# Tuning a minibinder against a phage-related protein

The target is a phage-related protein, or possibly one domain of it. Its binding site is a helical surface that mixes hydrophobic side chains with polar and positively charged ones.

Target sequence: MSTVAEIIRDALGYLRVLDANEAAEAEDATTAMRMLNLMMHSWQANNLALGWHEVTNPTDILPAPKQAEIAIACNLAVLLAARYGAPLDQAVIDHARYEKANLISAAIRAEDARMTYDLPRPAQQRVRDTVEDDP

Starting minibinder, 75 residues: MDRKKLRKKLKKIQKELEEVRKEFEGDPESVEKIWEYAAGKSNSPEAKAAVEIWLQILDSLSNVDAALNALDELD

Predicted complex (target, then binder):
């Protein structure tokens, strides 16, 4: 389980143009933590519910699944790059987008499994099979 | 549905949103307002709106990525 501080450090590590010692000068850690909360509240508002609650200390345990940590760190790096005016490696942008898209897809599948209504699943499969298999 | 045509349209939308993102992030006034709000140095409606606009642009890009991923799973 990672702390908020560890995730912020990982995000700053993706910003290769910043000195790692600047990352350790964590008066900006509070501002980064506030942006993290804003980003994660926005994700939840847009149907990516990871169980986030607002974090208030860098020593707090990150309130997200371990599988989400890379997506969170990479996407926070993209946000922080704008603050520092640093050119951001396109590979980091692509990775951040890829990891978040995977979380969205996984969340949709988990929500479908949870929201079972005793619907006639064979009828739903039959419609799909007809479209896909019917000559 | 023509999967190739749909993918091309989603890629066009992605490109246009990316251009909007770059223009927004390239505006020093907007970026300054975002970080003043995040730092607790401003609670102005303009700073809050800047954060909301930026985050919504980023979320929209992620949703387009997810749609493209779903389309790729059909291939």
């Amino acid at each position: 389980m990672s702390t908020v501080a560890e995730i912020i450090r990982d995000a700053l590590g993706y910003l290769r143009v910043l000195d790692a010692n600047e990352a350790a000068e964590a008066e900006d850690a509070t501002t980064a933590m506030r942006m993290l909360n804003l980003m994660m509240h926005s994700w939840q508002a847009n149907n990516l519910a990871l169980g986030w609650h607002e974090v208030t200390n860098p020593t707090d345990i990150l309130p997200a699944p371990k599988q989400a940590e890379i997506a969170i760190a990479c996407n926070l790096a993209v946000l922080l790059a704008a603050r520092y005016g640093a050119p951001l490696d396109q590979a980091v942008i692509d990775h951040a987008r890829y990891e978040k898209a995977n979380l969205i897809s996984a969340a949709i599948r988990a929500e479908d499994a949870r929201m079972t209504y005793d619907l006639p699943r064979p009828a739903q499969q039959r419609v799909r099979d007809t479209v896909e298999d019917d000559p | 549905m023509d999967r190739k045509k749909l993918r091309k349209k989603l890629k066009k939308i992605q490109k246009e949103l990316e251009e909007v993102r770059k223009e927004f992030e390239g505006d020093p006034e907007s970026v300054e307002k975002i970080w003043e709000y995040a730092a607790g140095k401003s609670n102005s409606p303009e700073a809050k709106a800047a954060v909301e606009i930026w985050l919504q642009i980023l979320d929209s890009l992620s949703n387009v990525d997810a749609a493209l991923n779903a389309l790729d799973e059909l291939d």

All structures and outcomes here come from computation, and none has been checked by experiment. Each mutant changes the binder and is compared with the parent sequence, meaning the best design up to that point.

## Helices 2 and 3 near the target's M35 and L38

Binder A38, in helix 2, only grazes target T31, R34 and M35. What does A38->E do, with that arginine nearby?

Result: Predicted binding is reduced, and the mutant cannot be placed reliably on the target. Glutamate could in principle pair with arginine, but there may be too little room for it.

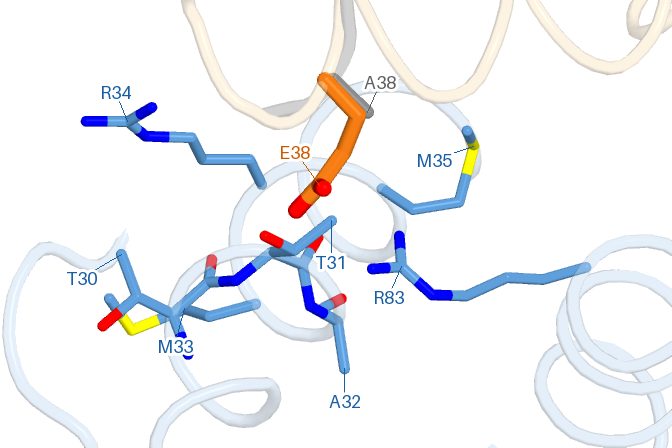
A38->E laid onto the parent's pose near target T31, R34 and M35, with the old side chain gray, the new one orange and target residues blue. These views use one predicted model apiece and draw its polar contacts as dashes; only those that persist from model to model count as bonds in the text.

Binder L55, in helix 3, rests against target L38, S42 and L79. How does L55->Q, similar in size but polar, fare?

Result: The change is predicted to destabilize the complex greatly, and no dependable binding arrangement emerges. An amide between the target's leucines would probably shed water without gaining enough hydrogen bonds in return.

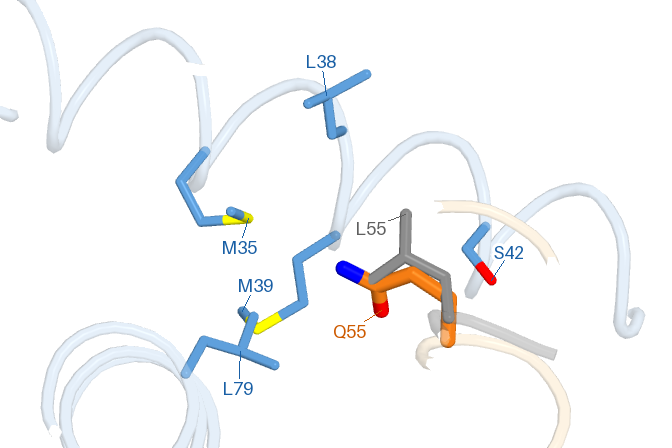
L55->Q among target M35, L38, M39, S42 and L79.

What if L55->Y offers an aromatic ring to the same target residues, L38, S42 and L79?

Result: This mutant is predicted to bind far more weakly, and its position on the target is uncertain. The rigid ring and its hydroxyl may not fit the space that leucine occupies.

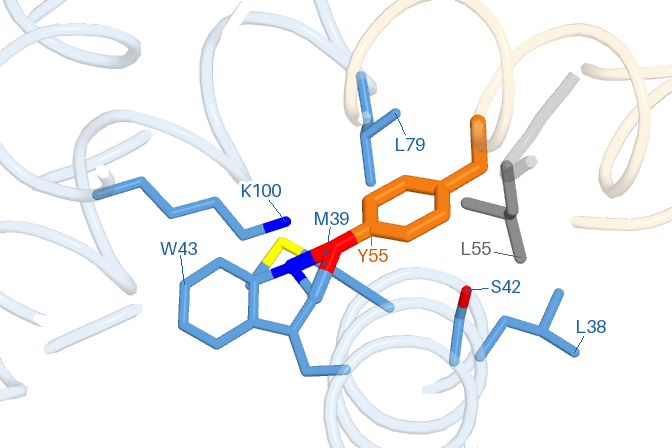
L55->Y with target L38, M39, S42, W43, L79 and K100.

Binder A38 makes only light contact with target T31, R34 and M35. What happens when A38->W brings a broad, mostly nonpolar surface there?

Result: Predicted binding is sharply reduced, with no convincing docked structure. Since both an acid and an aromatic do worse than alanine, crowding is a plausible common cause. The starting design remains the parent sequence.

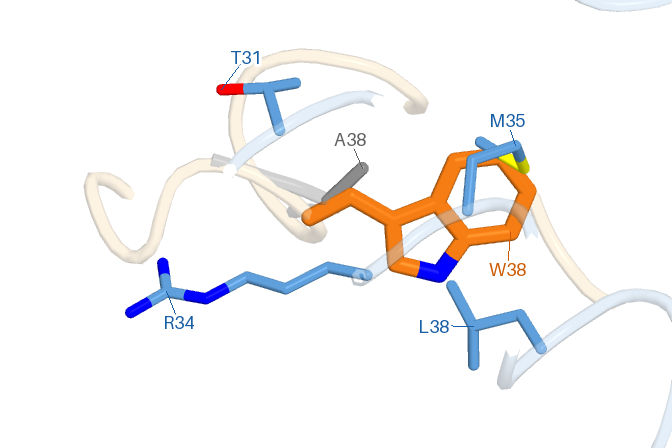
A38->W laid onto the parent's pose beside target T31, R34, M35 and L38.

## The middle and C-terminal part of helix 3

Binder A70, near the end of helix 3, has no consistent contact with the target. Does A70->L make a difference?

Result: Predicted binding is improved, and this mutant becomes the parent sequence. Binder L70 brushes target S105 and I108, while binder E18 adds packing to its salt bridge with target R97. Leucine may extend the hydrophobic edge of the interface, although such light contact is only a partial explanation.

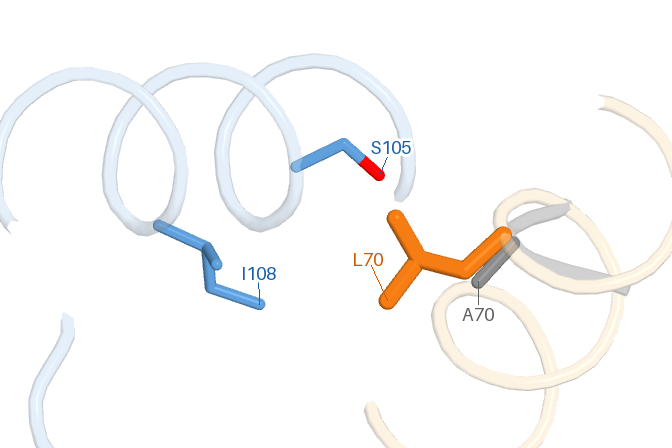
A70->L beside target S105 and I108.

Binder D59 hydrogen-bonds to target S42 and N46, lies against N46, and forms a salt bridge with target K100. What follows when D59->N keeps the shape and removes the charge?

Result: The change is predicted to stabilize the complex and is carried forward. Binder N59 hydrogen-bonds to target S42 and K100 and still lies against N46. A neutral amide is generally less costly to bury than a carboxylate, which may outweigh the lost salt bridge.

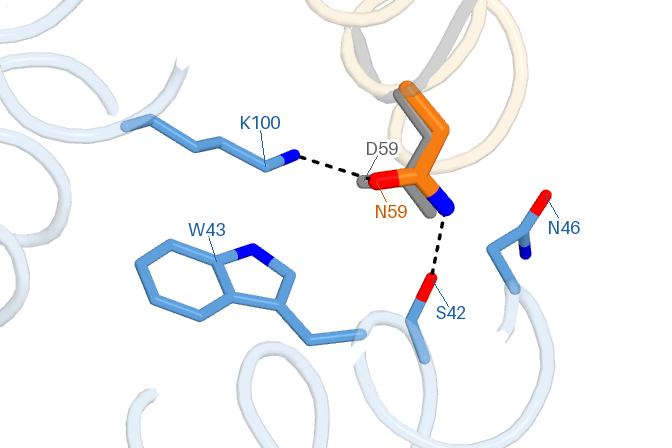
D59->N among target S42, W43, N46 and K100.

## The flanks of the interface

Binder A39, in helix 2, sits against target T31, and binder A66, in helix 3, against target I104. What comes of enlarging both with A39->Y + A66->K?

Result: Much weaker binding is predicted, and the binder finds no well-defined placement. One or both alanines may allow a close approach between helices, but the two effects cannot be separated.

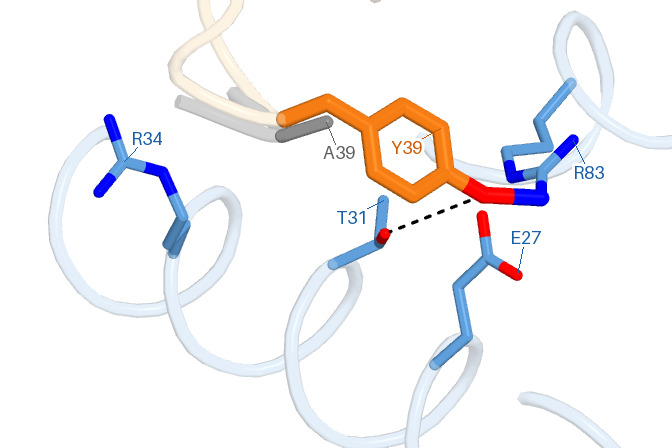
A39->Y near target E27, T31, R34 and R83.

Binder W35, in helix 2, spreads over target T31, M35, L79, L80 and R83, while binder K41, in a loop, forms a salt bridge with target E27. How does W35->M + K41->E turn out?

Result: Predicted binding is reduced. The new methionine keeps only target R83, binder E41 puts a negative charge close to target E27, and binder L55 loses a contact it has in the parent with target M39. Lost packing and charge repulsion could both contribute.

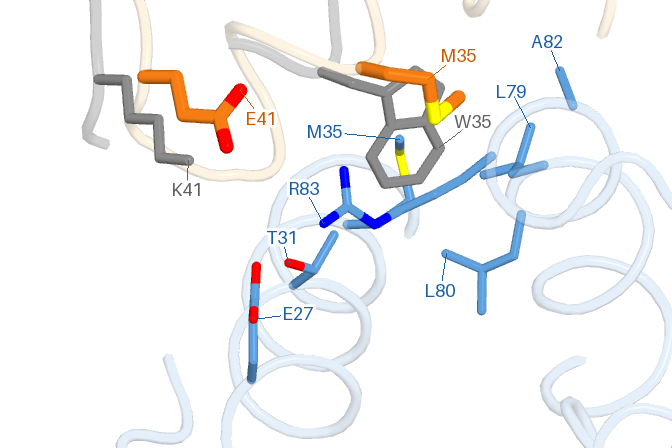
W35->M + K41->E with target E27, T31, M35, L79, L80 and R83.

Binder E18, in helix 1, meets target R97 through packing and a salt bridge, and binder L70 lightly touches target S105 and I108. What is the effect of E18->L + L70->V?

Result: The pair is predicted to destabilize the complex severely. Binder L18 still leans on target R97 but cannot pair with its charge, and binder V70 has no lasting target contact. Either loss might account for the outcome.

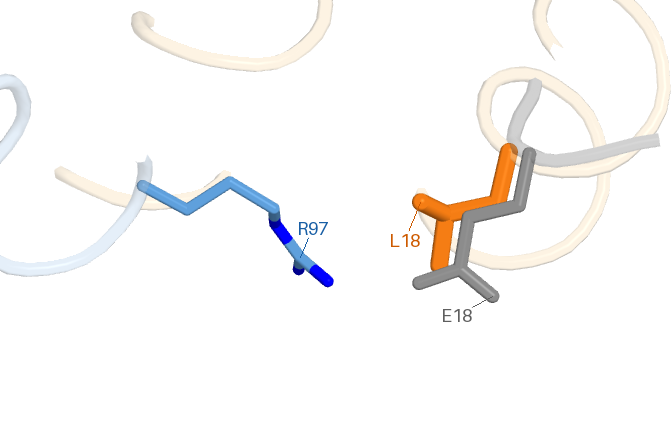
E18->L beside target R97.

Binder S62, in helix 3, lies against target K100 and hydrogen-bonds to it. What does S62->D achieve by offering that lysine an opposite charge?

Result: The mutant is predicted to bind more weakly, even though binder D62 keeps the packing and forms a salt bridge with target K100. The contacts alone do not explain this. Stripping water from the carboxylate may cost more than the ion pair returns.

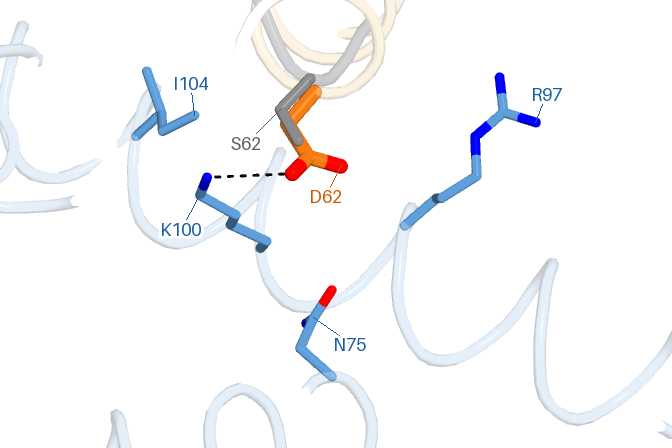
S62->D among target N75, R97, K100 and I104.

## The hydrophobic patch around the target's L79

Binder W35 covers target T31, M35, L79, L80 and R83, and binder W54, in helix 3, contacts target L79 and A82. How do smaller hydrophobic residues serve in W35->M + W54->L?

Result: Predicted binding is greatly reduced. The methionine reaches only target R83 and the leucine only target L79, although binder L58 now also settles against L79. The broad rings probably cover surface that the replacements cannot, but neither tryptophan is changed alone.

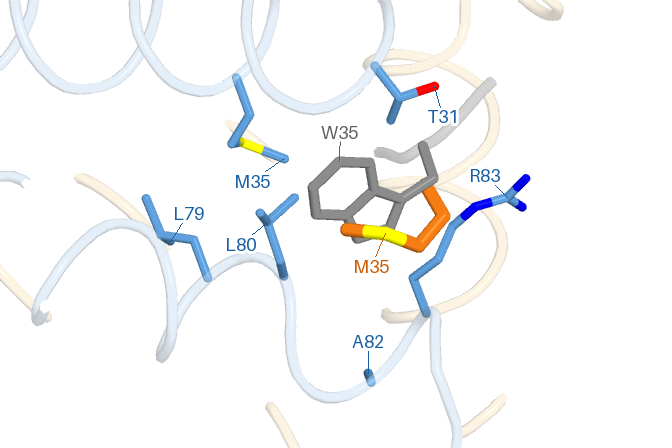
W35->M with target T31, M35, L79, L80, A82 and R83.

In the parent sequence, binder L55 nestles among target L38, M39, S42 and L79. What about L55->V, still hydrophobic but a carbon shorter?

Result: A large loss of binding is predicted, with no trustworthy model of the complex. Valine branches next to the backbone, so it may fall short of the target, and it also suits a helix less well.

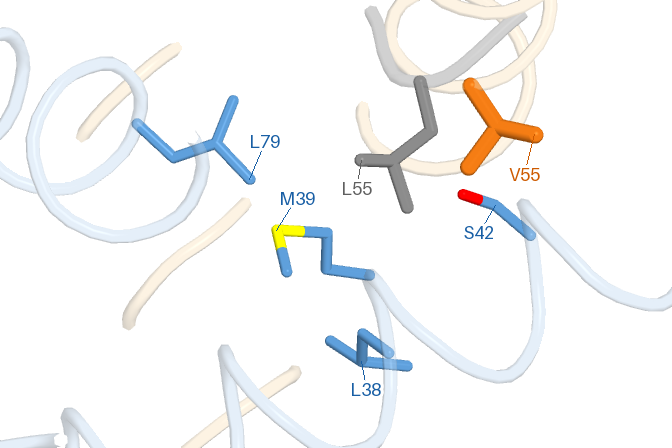
L55->V facing target L38, M39, S42 and L79.

And how does the flexible, unbranched side chain of L55->M do in leucine's place against target L38, M39, S42 and L79?

Result: Predicted binding is essentially unchanged, and the parent sequence keeps leucine. Binder M55 contacts target L38, M39 and S42 but not L79. Elsewhere, binder V51 meets target L38, binder N59 hydrogen-bonds to the backbone of target S42, and binder N63 to target N46. Methionine seems to share what matters in leucine: nonpolar reach without a bulky ring.

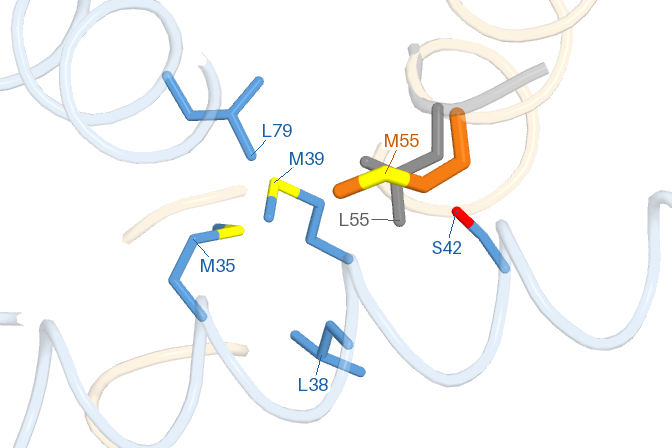
L55->M among target M35, L38, M39, S42 and L79.

Binder K41 pairs with target E27, while binder L58, in helix 3, only skims target L79 and K100. Where does K41->E + L58->W lead?

Result: This mutant is predicted to bind more tightly, and both changes enter the parent sequence. Binder W58 lies against target V78, L79 and R97, binder E41 has no persistent target contact, and binder L55 loses target M39. The added ring packing is a plausible source of the gain, but no mutant isolates either change.

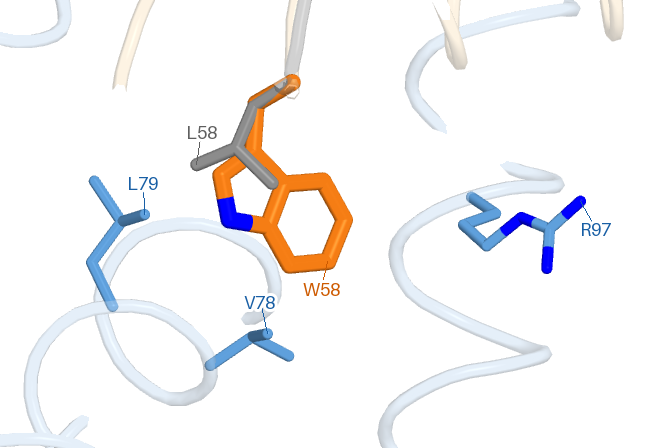
L58->W with target V78, L79 and R97.

## Along the length of helix 3

Binder V51, early in helix 3, makes only glancing contact with target L38. What does the larger side chain of V51->F do?

Result: The change is predicted to destabilize the complex. Binder F51 gains packing with target M35 and L38, but binder L55 loses its contact with L38. The ring may be displacing a more useful interaction.

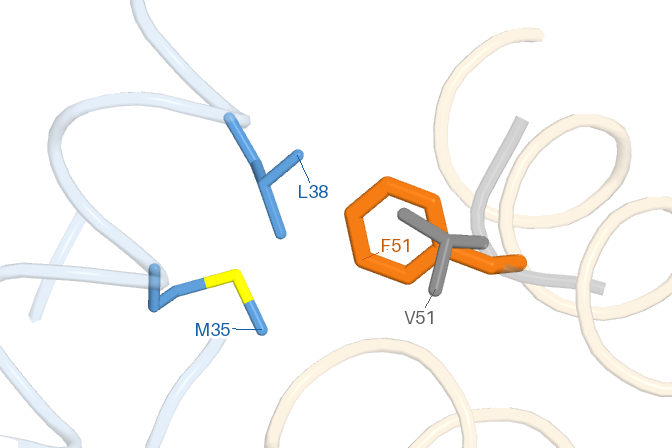
V51->F beside target M35 and L38.

Binder L55 rests on target L38, S42 and L79, and binder N69 just reaches target A101, N102 and S105. How does L55->T + N69->Y balance out?

Result: Predicted binding is strongly reduced. Binder T55 keeps only target S42. Binder Y69 lies against target Y98, N102 and S105 and hydrogen-bonds to N102, while binder N59 and N63 gain hydrogen bonds to the target's S42 backbone and N46, respectively. Given the valine mutant, lost packing at binder position 55 probably outweighs these additions, though the tyrosine's own effect is unknown.

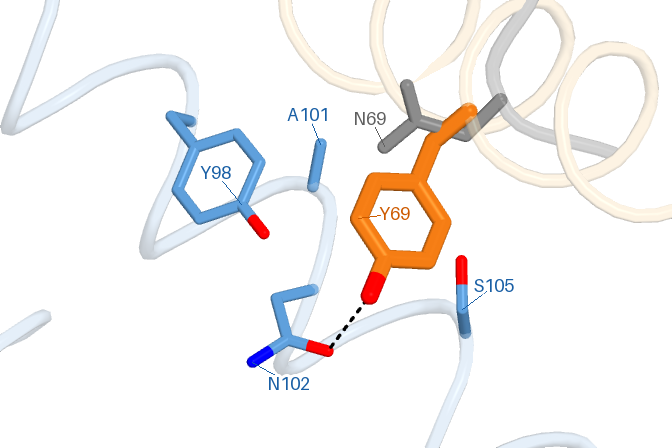
N69->Y near target Y98, A101, N102 and S105.

## The whole interface

The best design carries K41->E + L58->W + D59->N + A70->L. It is predicted to bind far more tightly than the starting design, and its interface is modelled with confidence.

Final sequence: MDRKKLRKKLKKIQKELEEVRKEFEGDPESVEKIWEYAAGESNSPEAKAAVEIWLQIWNSLSNVDAALNLLDELD

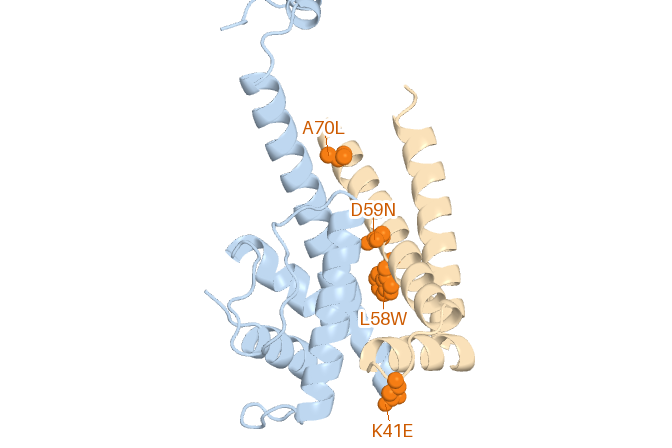
The final complex, with the target pale blue, the binder pale orange and the side chains that differ from the start as orange spheres.

The predictions favor a binder that covers the hydrophobic surface around target M35, L38, V78 and L79. Tryptophans at binder positions 35, 54 and 58 provide that cover, though the evidence for each comes from paired changes. Binder position 55 has the clearest requirement: leucine or methionine fits, while the shorter, polar and aromatic alternatives tried do poorly.

Near target K100, the predictions prefer neutral hydrogen-bonding residues, binder N59 and S62, to aspartate. Acids appear elsewhere in the final model, where binder E18 and D65 pair with target R97 and binder E73 with target R109. At the edge near target I108, leucine is favored over alanine at binder position 70.

The changes to avoid are larger residues at binder position 38, joint enlargement of binder positions 39 and 66, and phenylalanine at binder position 51. On this target, the predictions favor adding contact only where there is room for it and where the packing of binder L55 against target L38 and L79 survives.